The target is a YbaB/EbfC family DNA-binding protein from Deinococcus.

Target sequence: MDFQAQVRAAGFPEDVQVTVRPDGGDQVFRAVGHGTGAELRLTAEAVRMYGEGPATAAALTQLRKAVEAGLPPLGADGVAAHLTFLGD

Starting binder sequence: SRRLTLEDVLRLISEYLGDDVREAVEILLARDENVRYSIADDGSFVNIDFDHDGNDYILVVFLDEEDDDIATVFYSKNGRFFVAKAELAD

All structures and changes in binding described here come from computation, not measurement.

## Candidate 1

The binder receives Ser44Ala/Phe62Leu/Val83Ile. Its loop residue Ser44 grazes target Met1; on its strands, Phe62 lies against target Gly53, Pro54 and Ala57, and Val83 against target Tyr50.

Predicted affinity decreases. Ala44 makes no lasting contact, Ile83 keeps Tyr50, and Leu62 loses Gly53. Leucine may cover this flat stretch of target helix less well than a ring does.

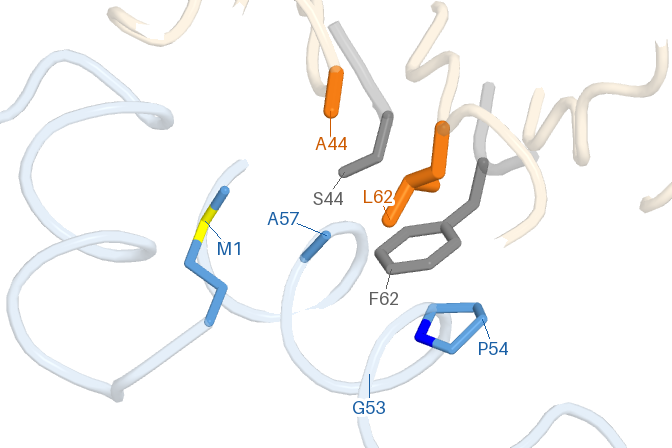
Phe62Leu and Ser44Ala near target Met1, Gly53, Pro54 and Ala57, with old side chains gray, new ones orange and target residues blue. Each close-up shows one of several predicted models, with close polar atoms joined by dashes; some don't hold up in repeat predictions, and the text doesn't count them.

## Candidate 2

Ala40Asp/Phe62Asp/Phe81Tyr alters a loop alanine that brushes target Ala9, the ring over target Pro54, and a strand 5 ring touching target Gln62, Phe85 and Leu86.

The result is a decrease in predicted affinity, with no reliable model of the complex. Burying a charge at position 62 is a plausible cost, though no mutation is isolated.

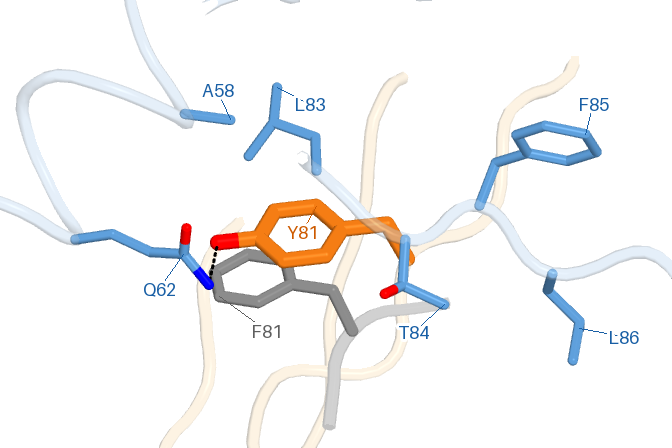
Phe81Tyr near target Ala58, Gln62, Phe85 and Leu86.

## Candidate 3

Phe62Asn/Val83Leu replaces the side chains resting on target Gly53, Pro54 and Ala57 and on target Tyr50, respectively.

Predicted affinity decreases, and the binder's placement is uncertain. A small polar group at position 62, even uncharged, probably suits this nonpolar patch poorly.

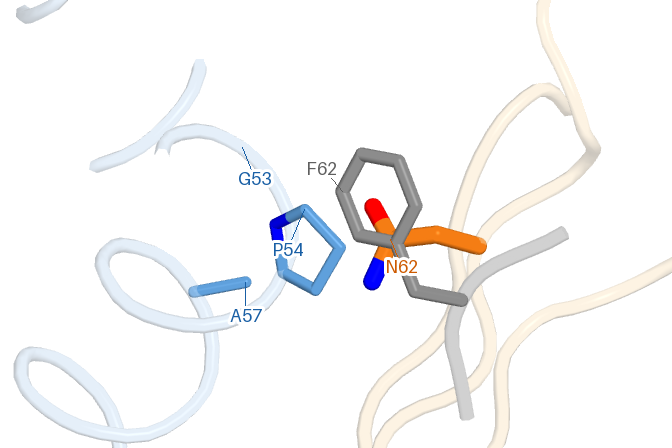
Phe62Asn beside target Gly53, Pro54 and Ala57.

## Candidate 4

In Arg36Phe/Lys77Ile/Val83Thr, Val83 touches target Tyr50 and Lys77 has no regular partner. Arg36, on strand 1, hydrogen-bonds to the target Gly11 backbone and pairs with target Glu68, but sits against the like-charged target Arg64.

Predicted affinity is essentially unchanged, so the starting binder remains the working design. Phe36 rests on target Ala9, Ala10 and Gly11, Thr83 keeps Tyr50, and Ile77 stays unengaged. New packing and relief of repulsion may offset the lost polar bonds.

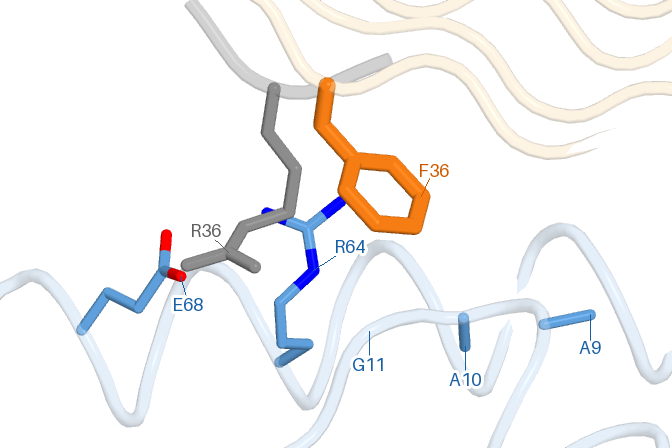
Arg36Phe among target Ala9, Ala10, Gly11, Arg64 and Glu68.

## Candidate 5

Ser38Asp/Asp49Arg/Asp56Met changes three strand residues. Ser38 hydrogen-bonds to the target Ala9 backbone, Asp49 forms salt bridges with target Arg64 and Lys65, and Asp56 also pairs with Lys65.

Predicted affinity decreases sharply, and no dependable binding geometry emerges. Removing two acids and facing the target's basic pair with arginine likely turns attraction into repulsion.

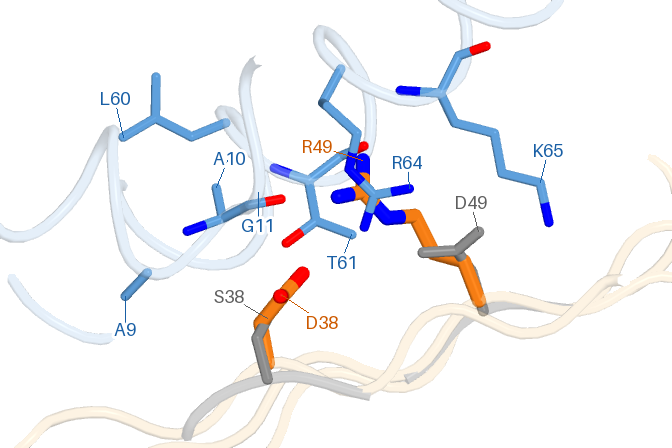
Asp49Arg and Ser38Asp, overlaid on the earlier pose, near target Ala9, Arg64 and Lys65.

## Candidate 6

Phe45Met/Val60Ala affects strands 2 and 3. Phe45 contacts target Met1, Gln6, Ala9 and Ala57, while Val60 contacts target Ala57, Ala58 and Thr61.

A decrease in predicted affinity follows, without a trustworthy pose. Alanine may be too short to fill the space against the target helix, although Met45 could also contribute.

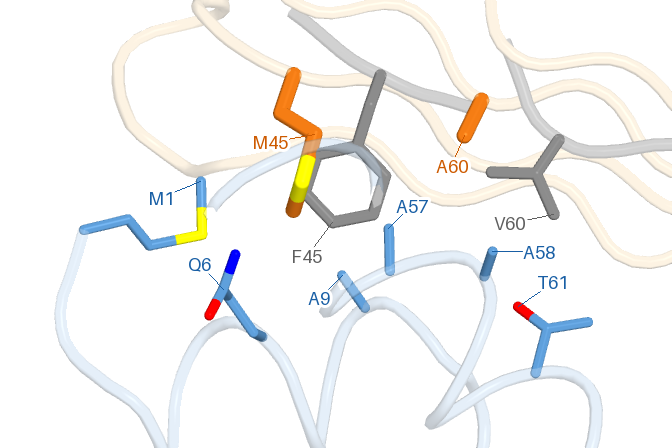
Phe45Met and Val60Ala near target Met1, Gln6, Ala9, Ala57, Ala58 and Thr61.

## Candidate 7

Arg36Asn/Phe45Val/Ile58Phe replaces the arginine beside target Arg64 and Glu68, the ring reaching target Met1 and Ala9, and a strand 3 isoleucine against target Lys65.

Predicted affinity increases, making this the working design. Phe58 keeps the Lys65 contact, whereas Asn36 only grazes Arg64 and Glu68, and Val45 only grazes target Met1 and Ala57. Reduced repulsion and a broader side chain at 58 may help, but the contacts do not clearly explain the gain.

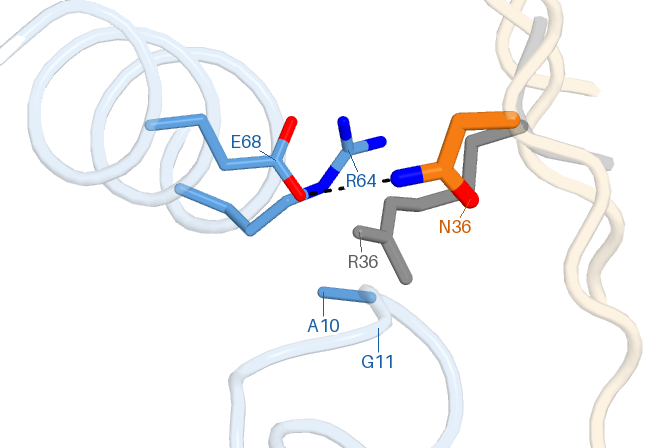
Arg36Asn near target Ala10, Gly11, Arg64 and Glu68.

## Candidate 8

Next comes Ser44Leu/Phe58Tyr/Val83Ile. Ser44 brushes target Met1, Phe58 leans on target Lys65, and Val83 meets target Tyr50.

The decrease in predicted affinity is large. Tyr58 adds contact with target Thr61 and a hydrogen bond to target Gln62, Ile83 retains Tyr50, and Leu44 finds no stable partner. Binder Asn47 loses its packing against Thr61, which hardly accounts for so big a drop.

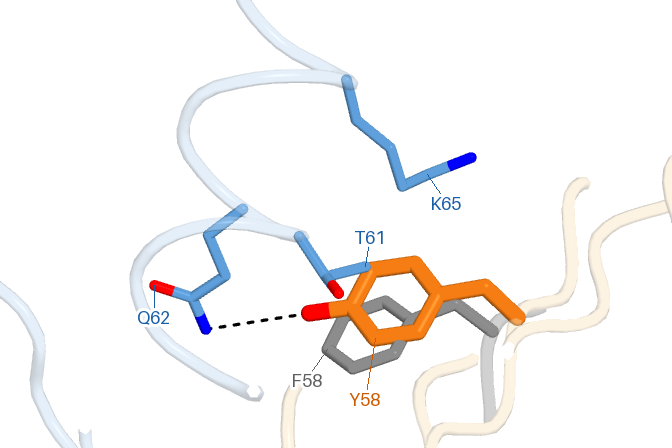
Phe58Tyr beside target Thr61, Gln62 and Lys65.

## Candidate 9

Ser44Trp/Asp49Tyr puts large rings in place of the serine near target Met1 and the aspartate that pairs with target Arg64 and touches target Lys65.

Predicted affinity decreases steeply, and the complex cannot be modelled with confidence. Loss of the salt bridge is a likely cause, perhaps compounded by crowding.

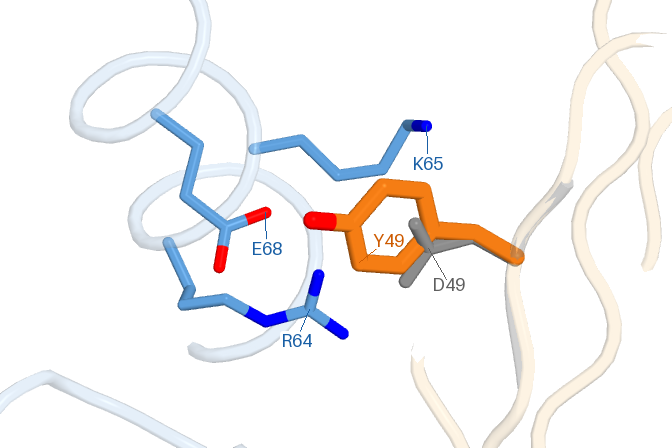
Asp49Tyr, overlaid on the earlier pose, near target Arg64, Lys65 and Glu68.

## Candidate 10

Asp49Pro/Phe74Gln/Phe81Val removes the acid facing target Arg64 and two rings. Phe74, on strand 4, touches target Tyr50, Pro54, Ala58 and Phe85, and Phe81 touches target Leu86.

Predicted affinity decreases greatly, with the pose unresolved. Proline lacks the charge and can disrupt a strand, while the other mutations strip away nonpolar surface; any of these could be responsible.

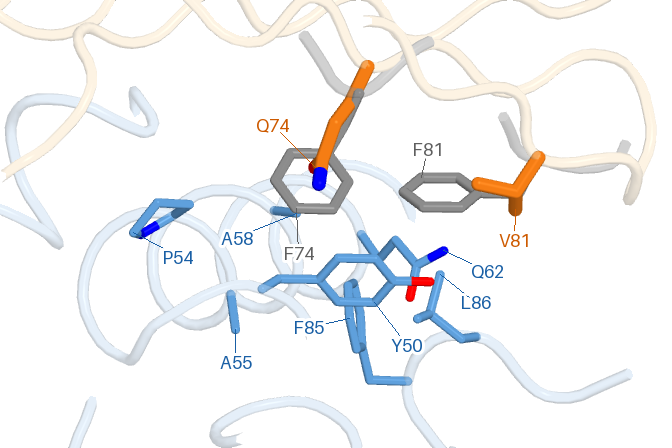
Phe74Gln and Phe81Val, overlaid on the earlier pose, near target Tyr50, Pro54, Ala58, Phe85 and Leu86.

## Candidate 11

With Asn36Ser/Asp56Gly/Phe74Ile, the residues replaced are an asparagine grazing target Arg64 and Glu68, an aspartate paired with target Lys65, and the ring spanning target Tyr50, Pro54, Ala58 and Phe85.

There is a large decrease in predicted affinity. Ser36 still grazes Arg64, Gly56 forfeits the salt bridge, and Ile74 reaches only Pro54 and Ala58. The missing charge and the lost contact with the target's aromatic rings probably both matter.

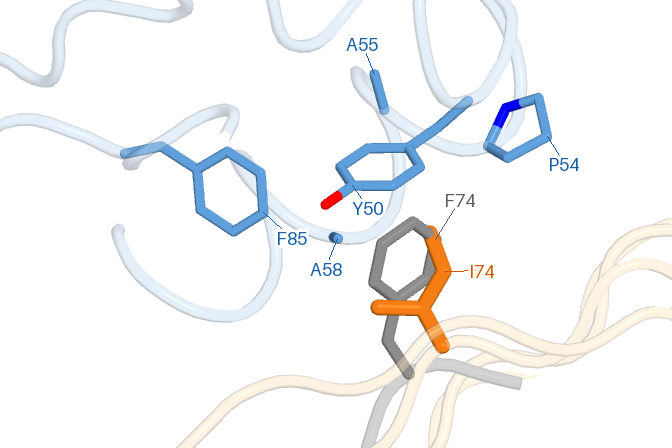
Phe74Ile among target Tyr50, Pro54, Ala58 and Phe85.

## Candidate 12

Phe81Tyr/Val83Leu changes two strand 5 residues, which touch target Leu86 and Tyr50, respectively.

Predicted affinity increases, and both mutations are carried forward. The binder shifts: Tyr81 lies against target Ala58 and Phe85 and hydrogen-bonds to target Gln62, while Leu83 keeps Tyr50. Tyrosine seems to suit this partly polar site. Each mutation appeared earlier alongside a polar residue at binder position 62, which points to the loss of Phe62 as a problem in those candidates.

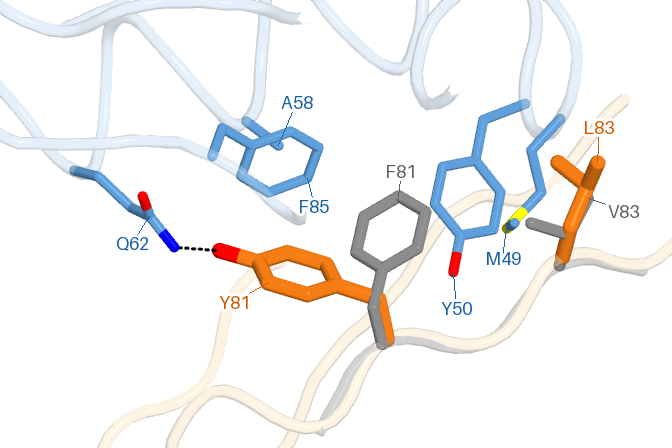
Phe81Tyr and Val83Leu near target Tyr50, Ala58, Gln62 and Phe85, with the old binder overlaid on the new pose.

## Candidate 13

In the shifted pose, Ser38 rests on target Ala9 and Val45 on target Met1. The mutations are Ser38Ala/Val45Phe.

An increase in predicted affinity makes this the working design. Ala38 keeps Ala9, and the restored Phe45 covers target Met1, Ala5 and Gln6. The ring probably packs more fully against the target's first helix, and Ser38 no longer had a hydrogen bond to lose.

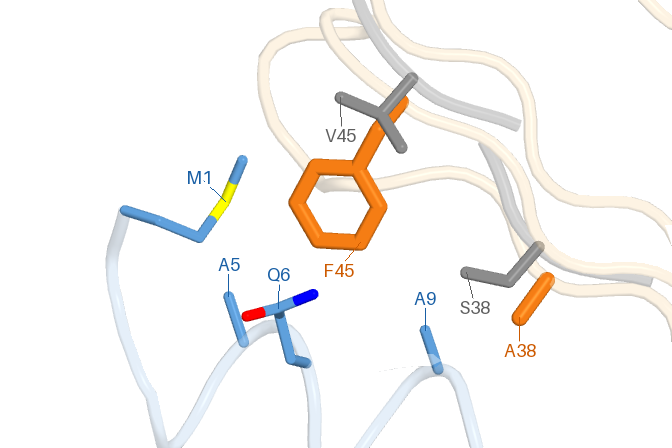
Val45Phe and Ser38Ala against target Met1, Ala5, Gln6 and Ala9.

## Candidate 14

Asp20Glu/Phe74Leu/Gly79Asp alters a helix residue with no lasting target contact, the ring now on target Tyr50, Pro54 and Ala58, and a loop glycine skimming target Asp88.

Predicted affinity increases, and all three are kept. Glu20 stays unengaged, Asp79 grazes target Gln62, and Leu74 holds Tyr50, as Ile74 did not, along with Pro54. Binder Val60 gains target Pro54 and binder Phe62 gains target Ala57, suggesting that the smaller leucine lets the sheet settle closer.

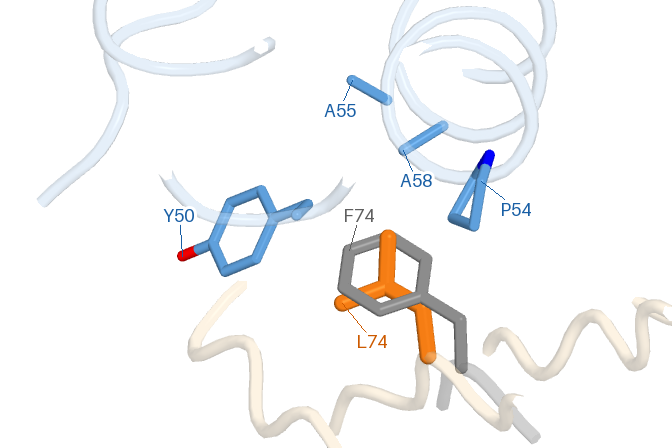
Phe74Leu beside target Tyr50, Pro54, Ala55 and Ala58.

## Candidate 15

Asn36Ser/Ala38Ile/Tyr81Val acts on both edges of the interface. Asn36 now hydrogen-bonds to the target Ala9 backbone, Ala38 touches that same alanine, and Tyr81 engages target Ala58, Gln62 and Phe85.

Predicted affinity decreases markedly. Ser36 only skims target Arg64, Ile38 keeps Ala9, and Val81 touches target Phe85 and Leu86. Two hydrogen bonds vanish and packing thins elsewhere, possibly because the bulkier Ile38 props the surfaces apart.

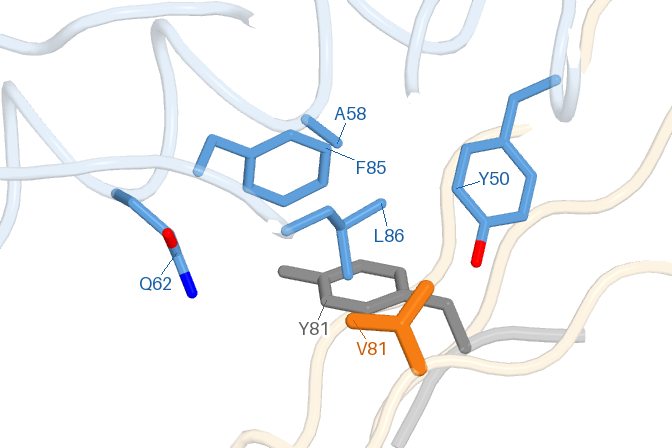
Tyr81Val near target Ala58, Gln62, Phe85 and Leu86.

## Candidate 16

Asp49His/Phe62Leu replaces the acid that pairs with target Arg64 and touches target Thr61 and Lys65, and the ring covering target Met1, Gly53, Pro54 and Ala57.

Predicted affinity decreases. His49 keeps its packing but offers Arg64 only a hydrogen bond, and Leu62 loses Met1 and Ala57. Binder Asn36 also loses its hydrogen bond. A new salt bridge from binder Asp79 to Lys65 apparently does not compensate.

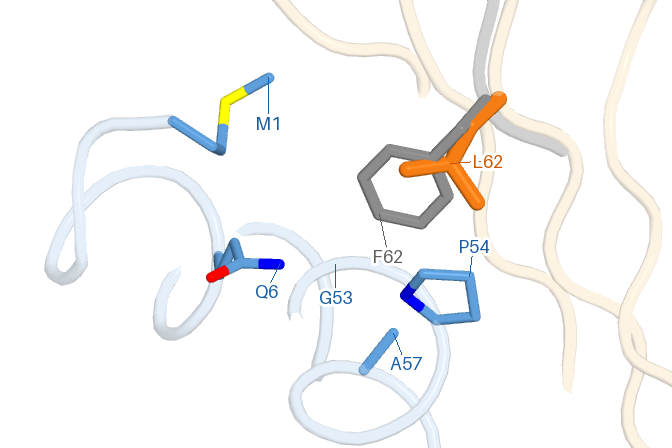
Phe62Leu near target Met1, Gly53, Pro54 and Ala57.

## The resulting design

Candidate 14 is the best overall, with a confidently modelled interface and a large increase in predicted affinity over the start.

Final binder sequence: SRRLTLEDVLRLISEYLGDEVREAVEILLARDENVNYAIADDGSFVNIDFDHDGNDYFLVVFLDEEDDDIATVLYSKNDRYFLAKAELAD

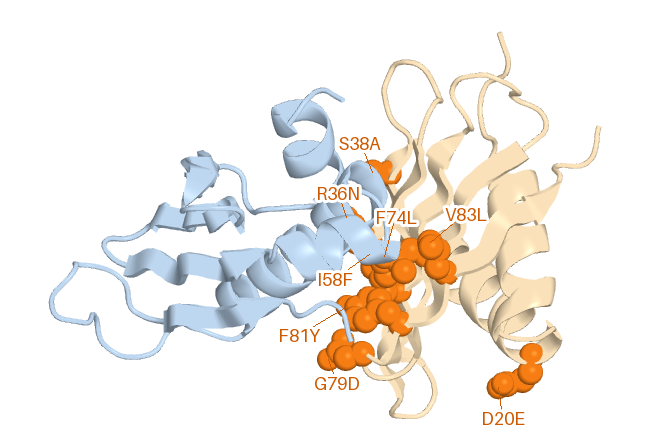
The final complex, with the target pale blue, the binder pale orange and side chains that differ from the start as orange spheres.

Because mutations came in groups, individual preferences are inferences. The predictions favor a nonpolar sheet face over the target helix from Gly53 to Thr61, supplied by binder Phe58, Val60 and especially Phe62. Binder Leu74 and Leu83 meet target Tyr50. Against the target's first helix, the favored binder residues are an aromatic Phe45, a small Ala38, Asn47 touching target Ala9, and Asn36 bonding to that alanine's backbone.

At the edges, the predictions favor acidic binder Asp49 and Asp56 opposite target Arg64 and Lys65, and binder Tyr81 packing against target Phe85 while hydrogen-bonding to target Gln62. They argue against removing either acid, placing smaller or polar residues at binder position 62, shortening Val60, or using valine at 81 or isoleucine or glutamine at 74.